Interviewer: The target is a DUF1311 domain-containing protein from Bradyrhizobium australiense.

Target sequence: MNRLYGKIVAKLKQTEDPDHDIEERKELLKRLVTSERAWIAYREAECSHASAAMLGGSGQGTMLAQCRLSMRADRVNNLFRFYKIRFPDIAKE

Starting nanobody, numbered sequentially: QVQLAETGGGLVQPGGARTLSCAASESISSMNGMGWYRQAPGKPRELVAEIYSSGSTEYGDSLKGRFTISRDNAANTVNLQMNNLAPEDTALYYCNANRVRDDDVYLYWGQGTQVTVSS

The predicted pose of the binder on its target:
């Protein structure tokens, strides 16, 4: 799987980099993982809320799927925004 | 794929203004972000401005307040208004676009347009 989050995690875990970056990368990785877990919890709660708001309709399952896809795309774009300078090769050309 | 074409570059006097425009071969509404980077001789390429599909904007640290990015959906362009130009703004300016697909990001670049600020 070539998902952007996984690519960022892999780059932050590289242990062969110079010593003066290592503590910054460890802290950044810790905060990234914490942020991703919180975001997943938020996405599930929000999409559960949104699907339930489709009161009485057959579209609740579709709404849930669309909500998850839309929020995931927004998250990927936001992660790219944060890391595009640090990792210039992170995106596909 | 997606082609980006910059216009509006050229020679400008210090203190002057200029608008750069970026036309895209596909609808700009399909992009998650579009913007401008610049590269002066002997320097790394740096972010100038980006506008996201949400309407949020981001500006390079040294450019805040003098430059404004906007979207023109009718013309299918992203525009950079540059005011109070100084010699340090001399650079090759590149249009950039990004699109999220399959949980990854795809980038597209224009050929660049030269802006030269001279006394």
């Amino acid at each position: 799987m070539n998902r952007l989050y996984g690519k960022i995690v892999a780059k932050l875990k590289q242990t062969e980099d110079p010593d003066h970056d290592i503590e910054e990368r460890k802290e950044l990785l810790k905060r990234l993982v914490t942020s991703e877990r919180a975001w997943i919890a938020y996405r599930e709660a929000e999409c559960s809320h949104a699907s339930a708001a489709m009161l009485g309709g057959s579209g609740q399952g579709t709404m849930l799927a669309q909500c998850r896809l839309s929020m995931r795309a927004d998250r990927v774009n936001n992660l790219f925004r944060f890391y595009k300078i640090r990792f210039p090769d992170i995106a596909k050309e | 794929q997606v082609q980006l074409a910059e216009t509006g570059g050229g020679l400008v006097q210090p203190g002057g203004a200029r608008t750069l425009s970026c036309a895209a071969s596909e609808s700009i509404s399909s992009m998650n972000g579009m913007g401008w980077y610049r590269q002066a001789p002997g320097k790394p390429r740096e972010l100038v401005a980006e506008i996201y599909s949400s309407g949020s904007t981001e500006y390079g640290d040294s450019l805040k307040g003098r430059f404004t990015i906007s979207r023109d959906n009718a013309a299918n362009t992203v525009n950079l208004q540059m005011n109070n130009l100084a010699p340090e703004d001399t650079a090759l300016y590149y249009c950039n676009a990004n699109r999220v697909r399959d949980d990854d990001v795809y980038l597209y670049w224009g050929q660049g347009t030269q802006v030269t600020v001279s006394s």

Designer: Structures and effects on binding all come from computational predictions, not measurements.

Interviewer: The first candidate is N32→E in the binder's CDR1, where the asparagine rests against target N77. What happens?

Designer: It is predicted to diminish binding, so the starting design remains our reference, the best so far. No reliable bound arrangement emerges. A longer, charged side chain may fit poorly beside that neutral amide.

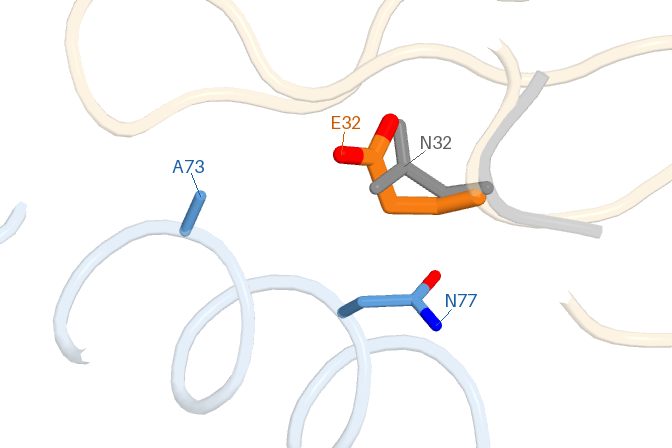
N32→E near target A73 and N77, with the old side chain gray, the new one orange and target residues blue. Only one of the repeated predictions is pictured each time, with dashes for its possible hydrogen bonds; some don't hold up in repeat predictions, and the text doesn't count them.

Interviewer: What about N32→E together with N98→S? In CDR3, N98 touches target F80.

Designer: The pair is predicted to diminish binding sharply, and the complex is again uncertain. It fares worse than N32→E alone, perhaps because serine is too short to cover F80.

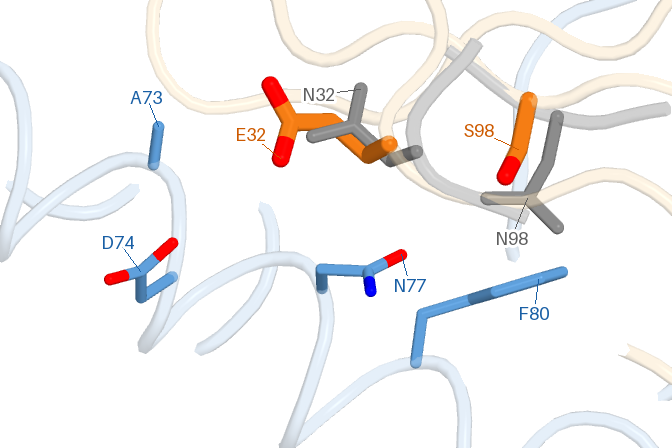
N32→E and N98→S with target A73, D74, N77 and F80.

Interviewer: And N98→Q alone, lengthening that neighbor of target F80?

Designer: Predicted binding is about the same, and the reference stays. Glutamine keeps the F80 contact and hydrogen-bonds to target N77, but binder Y52 loses its hydrogen bond to target R81. The gain and loss may cancel.

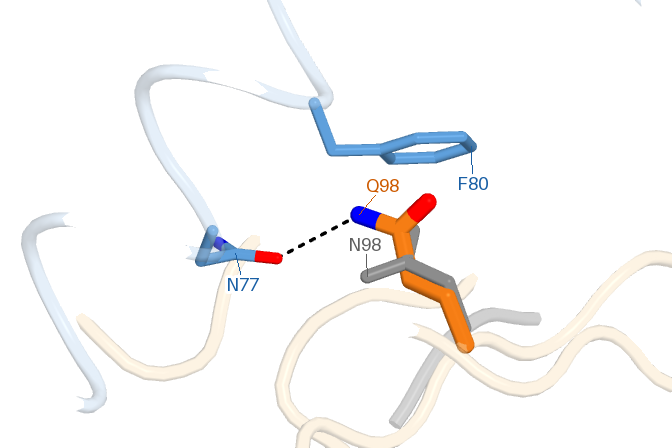
N98→Q beside target N77 and F80.

Interviewer: Next is L107→S in CDR3. The leucine lies against target F80 and A91 and forms a backbone hydrogen bond with target K92.

Designer: This is predicted to boost binding, and it becomes the reference. Serine keeps the backbone bond while giving up the side-chain contacts. Those losses don't explain the gain, though they suggest leucine itself is dispensable.

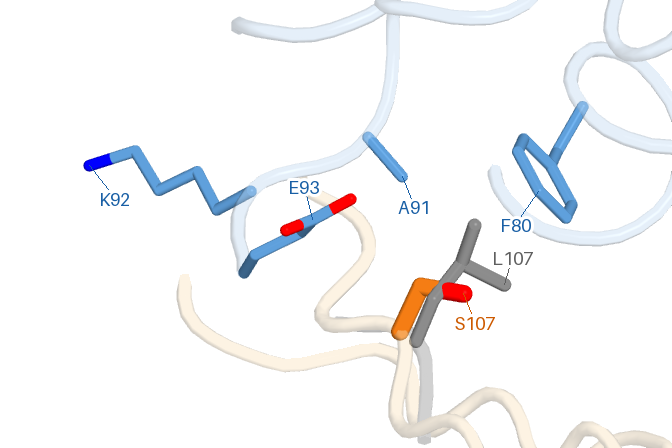
L107→S with target F80, A91, K92 and E93.

Interviewer: Its neighbor Y106 leans on target K92. How does Y106→M fare?

Designer: It is predicted to diminish binding greatly, leaving no trustworthy placement of the nanobody. A flat ring can support the hydrocarbon stretch of a lysine, which flexible methionine may do less well.

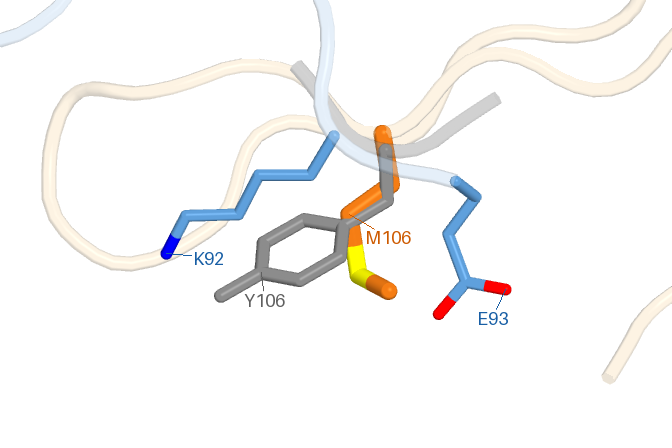
Y106→M near target K92 and E93.

Interviewer: V100, also in CDR3, nestles against A73, V76 and N77 on a target helix. What does V100→S do?

Designer: A large drop in binding is predicted, with no dependable complex. Valine's branched, nonpolar side chain probably fills this mostly hydrophobic patch in a way that small, polar serine cannot.

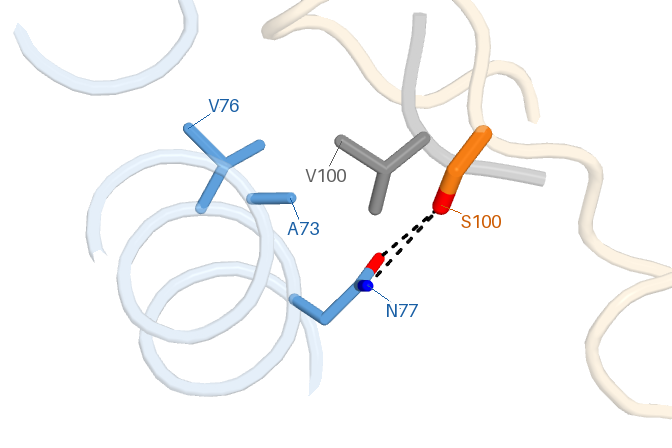
V100→S beside target A73, V76 and N77.

Interviewer: Back at the tyrosine against target K92, what about Y106→D?

Designer: That is predicted to diminish binding severely, and the docking is unresolved. Aspartate could in principle pair with lysine, but taken with the methionine result, this suggests the broad ring matters more here than opposite charge.

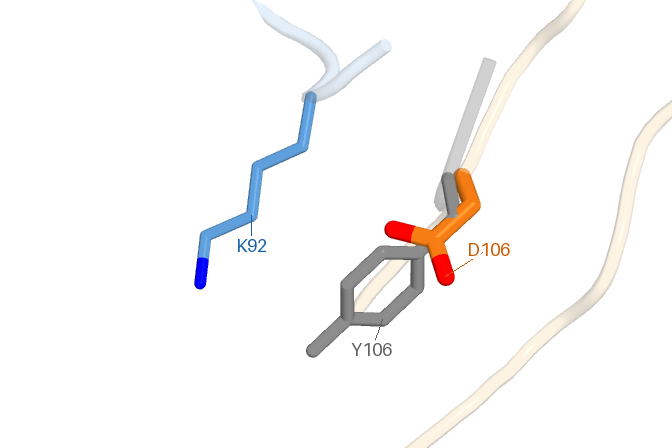
Y106→D beside target K92.

Interviewer: In CDR2, Y52 both lies against target R81 and hydrogen-bonds to it. What follows from Y52→F?

Designer: The change is predicted to diminish binding. The ring still meets R81, but the hydrogen bond is gone. Since only a hydroxyl is removed, that group seems useful on this polar surface.

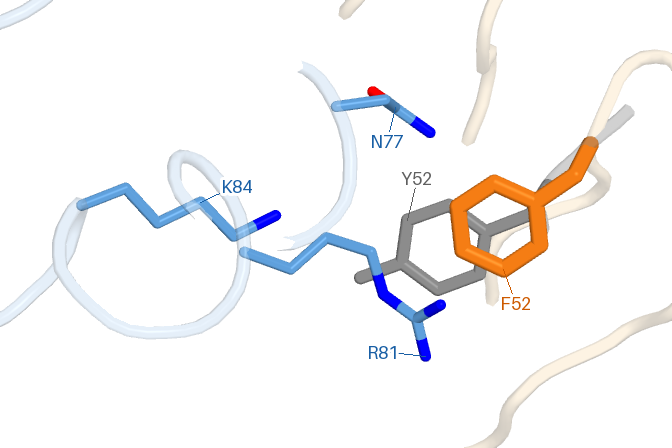
Y52→F with target N77, R81 and K84.

Interviewer: Now take N32→H with V105→F. N32 touches target N77, while V105 in CDR3 contacts target L4, F80 and A91 and bonds to the K92 backbone.

Designer: Together they are predicted to diminish binding strongly, and no convincing complex forms. Phenylalanine may crowd the space valine occupies, but histidine could also be responsible, as neither is tested alone.

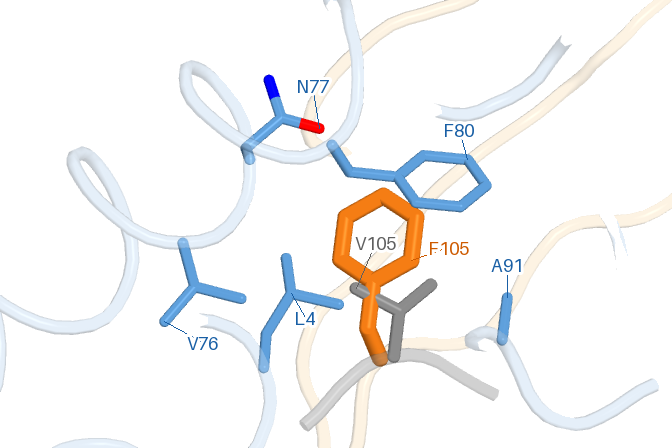
V105→F among target L4, V76, N77, F80 and A91.

Interviewer: D104 in CDR3 touches target R3 and K92 and makes a salt bridge with K7. What about D104→L?

Designer: Weaker binding is predicted. Leucine preserves the contacts with R3 and K92 but cannot form the salt bridge. This positively charged corner appears to prefer an acid.

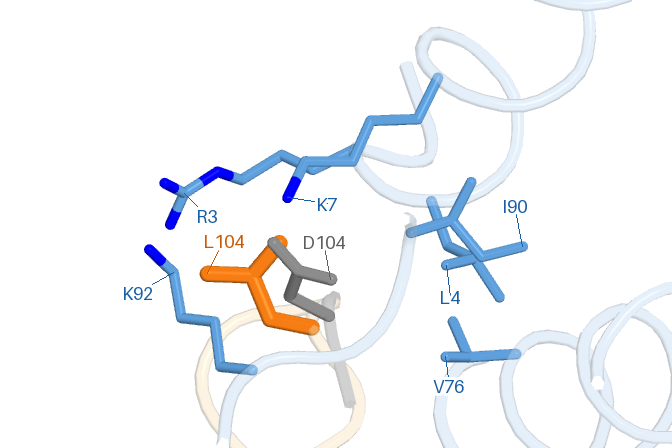
D104→L with target R3, L4, K7, V76, I90 and K92.

Interviewer: S54 in CDR2 has no consistent contact with the target. What does S54→D bring?

Designer: It is predicted to boost binding and is carried into the reference. The aspartate only grazes target R81, but other contacts shift. Binder S56 now hydrogen-bonds to R81, while Y52 and E58 lose their polar links to it. E58 instead pairs with target K84, and framework W109 hydrogen-bonds to target E93. Negative charge near this basic helix may encourage the rearrangement.

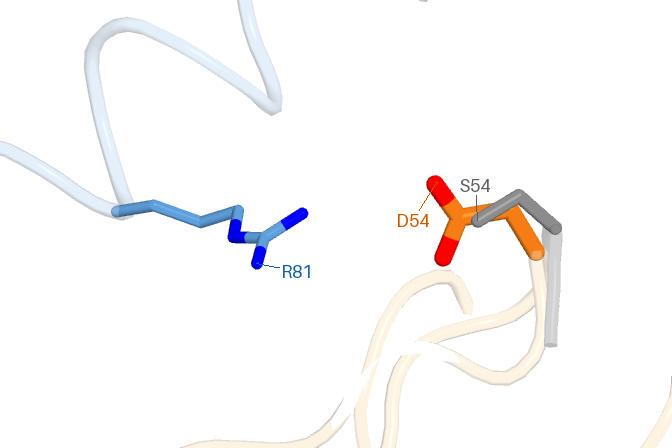
S54→D near target R81.

Interviewer: Suppose that aspartate, at the edge of target R81, is changed by D54→G?

Designer: That is predicted to diminish binding. Glycine makes no lasting contact, and the new bonds from binder S56, E58 and W109 disappear, although framework Y37 gains contact with target I85. This supports an indirect role for the acid.

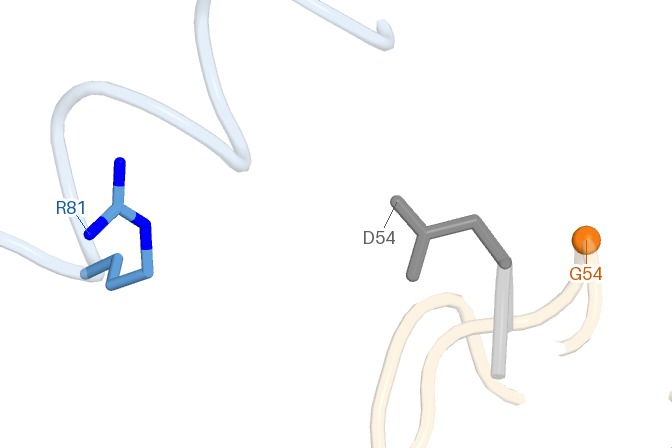
D54→G near target R81.

Interviewer: In the reference, CDR3's D103 touches target N2 and R3 and forms backbone hydrogen bonds with R3 and L4. And D103→G?

Designer: Binding is expected to diminish. Glycine retains only the L4 backbone bond. Binder Y37 and R45 gain contacts around target K84 and I85, but Y52 and E58 lose their bonds to K84, and S56 its bond to R81. A looser loop may let the whole nanobody shift.

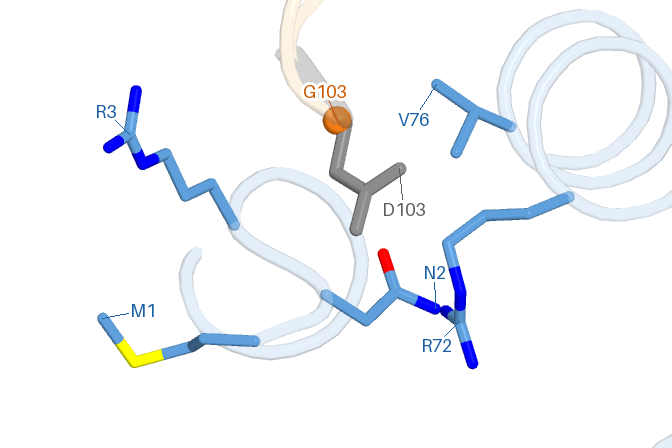
D103→G with target M1, N2, R3, R72 and V76.

Interviewer: S56 in CDR2 hydrogen-bonds to target R81. How does S56→D compare?

Designer: It leaves predicted binding essentially unchanged, so serine stays. A salt bridge to R81 replaces the hydrogen bond. With other binder acids nearby, additional charge may offer little.

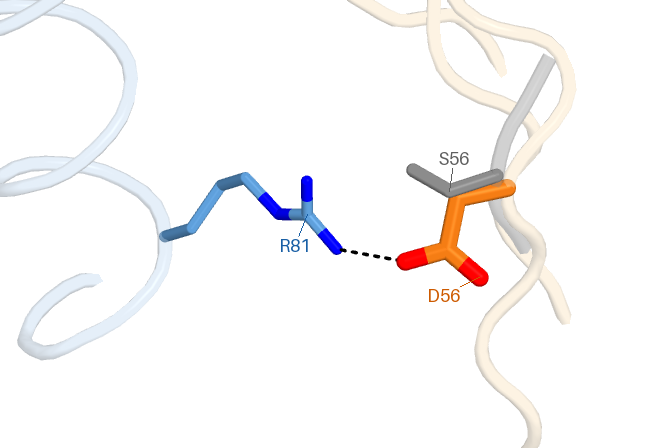
S56→D beside target R81.

Interviewer: Consider D54→E with S107→Y. D54 brushes target R81, and S107 has just its backbone bond to target K92.

Designer: No real difference in binding is predicted, and neither change is kept. Glutamate reaches R81 for a salt bridge, while tyrosine adds contact with target F80 and A91 and retains the backbone bond. The extra contacts bring no net benefit, though opposing effects could be hidden.

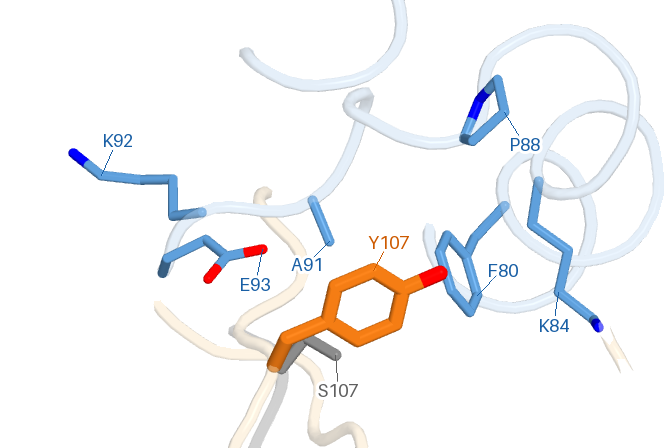
S107→Y with target F80, K84, P88, A91, K92 and E93.

Interviewer: What about N98→Y with S107→R? N98 touches target F80, and S107 holds the K92 backbone.

Designer: The combination is predicted to boost binding and becomes the reference. Y98 lies against target N77 and F80 and hydrogen-bonds to N77. R107 keeps the backbone bond and reaches target F80 and A91, while binder V105 gains contact with target L4. Fuller coverage around F80 may help, but the credit cannot be assigned to either change alone.

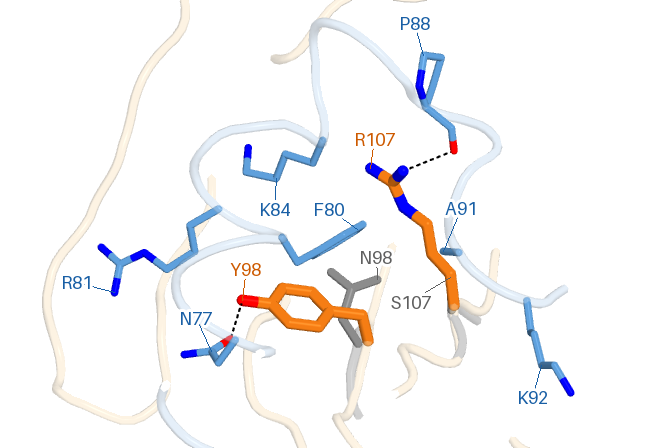
N98→Y and S107→R with target N77, F80, R81, K84, P88, A91 and K92.

Interviewer: Which design is best overall?

Designer: That one, carrying S54→D, N98→Y and L107→R. It has a confidently modelled interface and is predicted to bind far better than the start.

Final sequence: QVQLAETGGGLVQPGGARTLSCAASESISSMNGMGWYRQAPGKPRELVAEIYSDGSTEYGDSLKGRFTISRDNAANTVNLQMNNLAPEDTALYYCNAYRVRDDDVYRYWGQGTQVTVSS

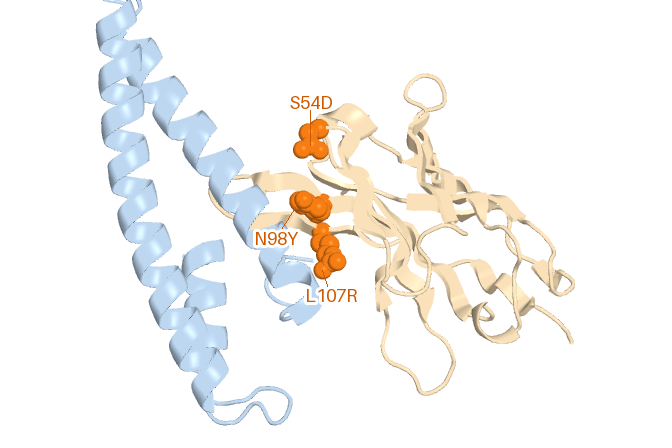
The final complex, with the target pale blue, the binder pale orange and side chains that differ from the start as orange spheres.

Interviewer: So what does this target want from a binder?

Designer: The predictions favor a CDR3 that covers the hydrophobic surface around target A73, V76, F80 and A91. That means compact, nonpolar V100, probably valine at 105, and a ring at 106 against target K92. Binder positions 105 and 107 pair with the K92 backbone, and 107 accepts varied side chains, with arginine doing well alongside Y98.

Around this core, they favor acids near the target's basic residues: binder D103 by R72, D104 by K7, an acid at 54 near R81, and E50 and E58 at K84. Y52 is best left with its hydroxyl, and position 32 as asparagine.

They argue against shrinking V100, removing the ring at 106, putting glycine at 54 or 103, or neutralizing D104. Nor is acid useful everywhere: it is predicted to diminish binding at 32 and 106 and to add nothing at 56.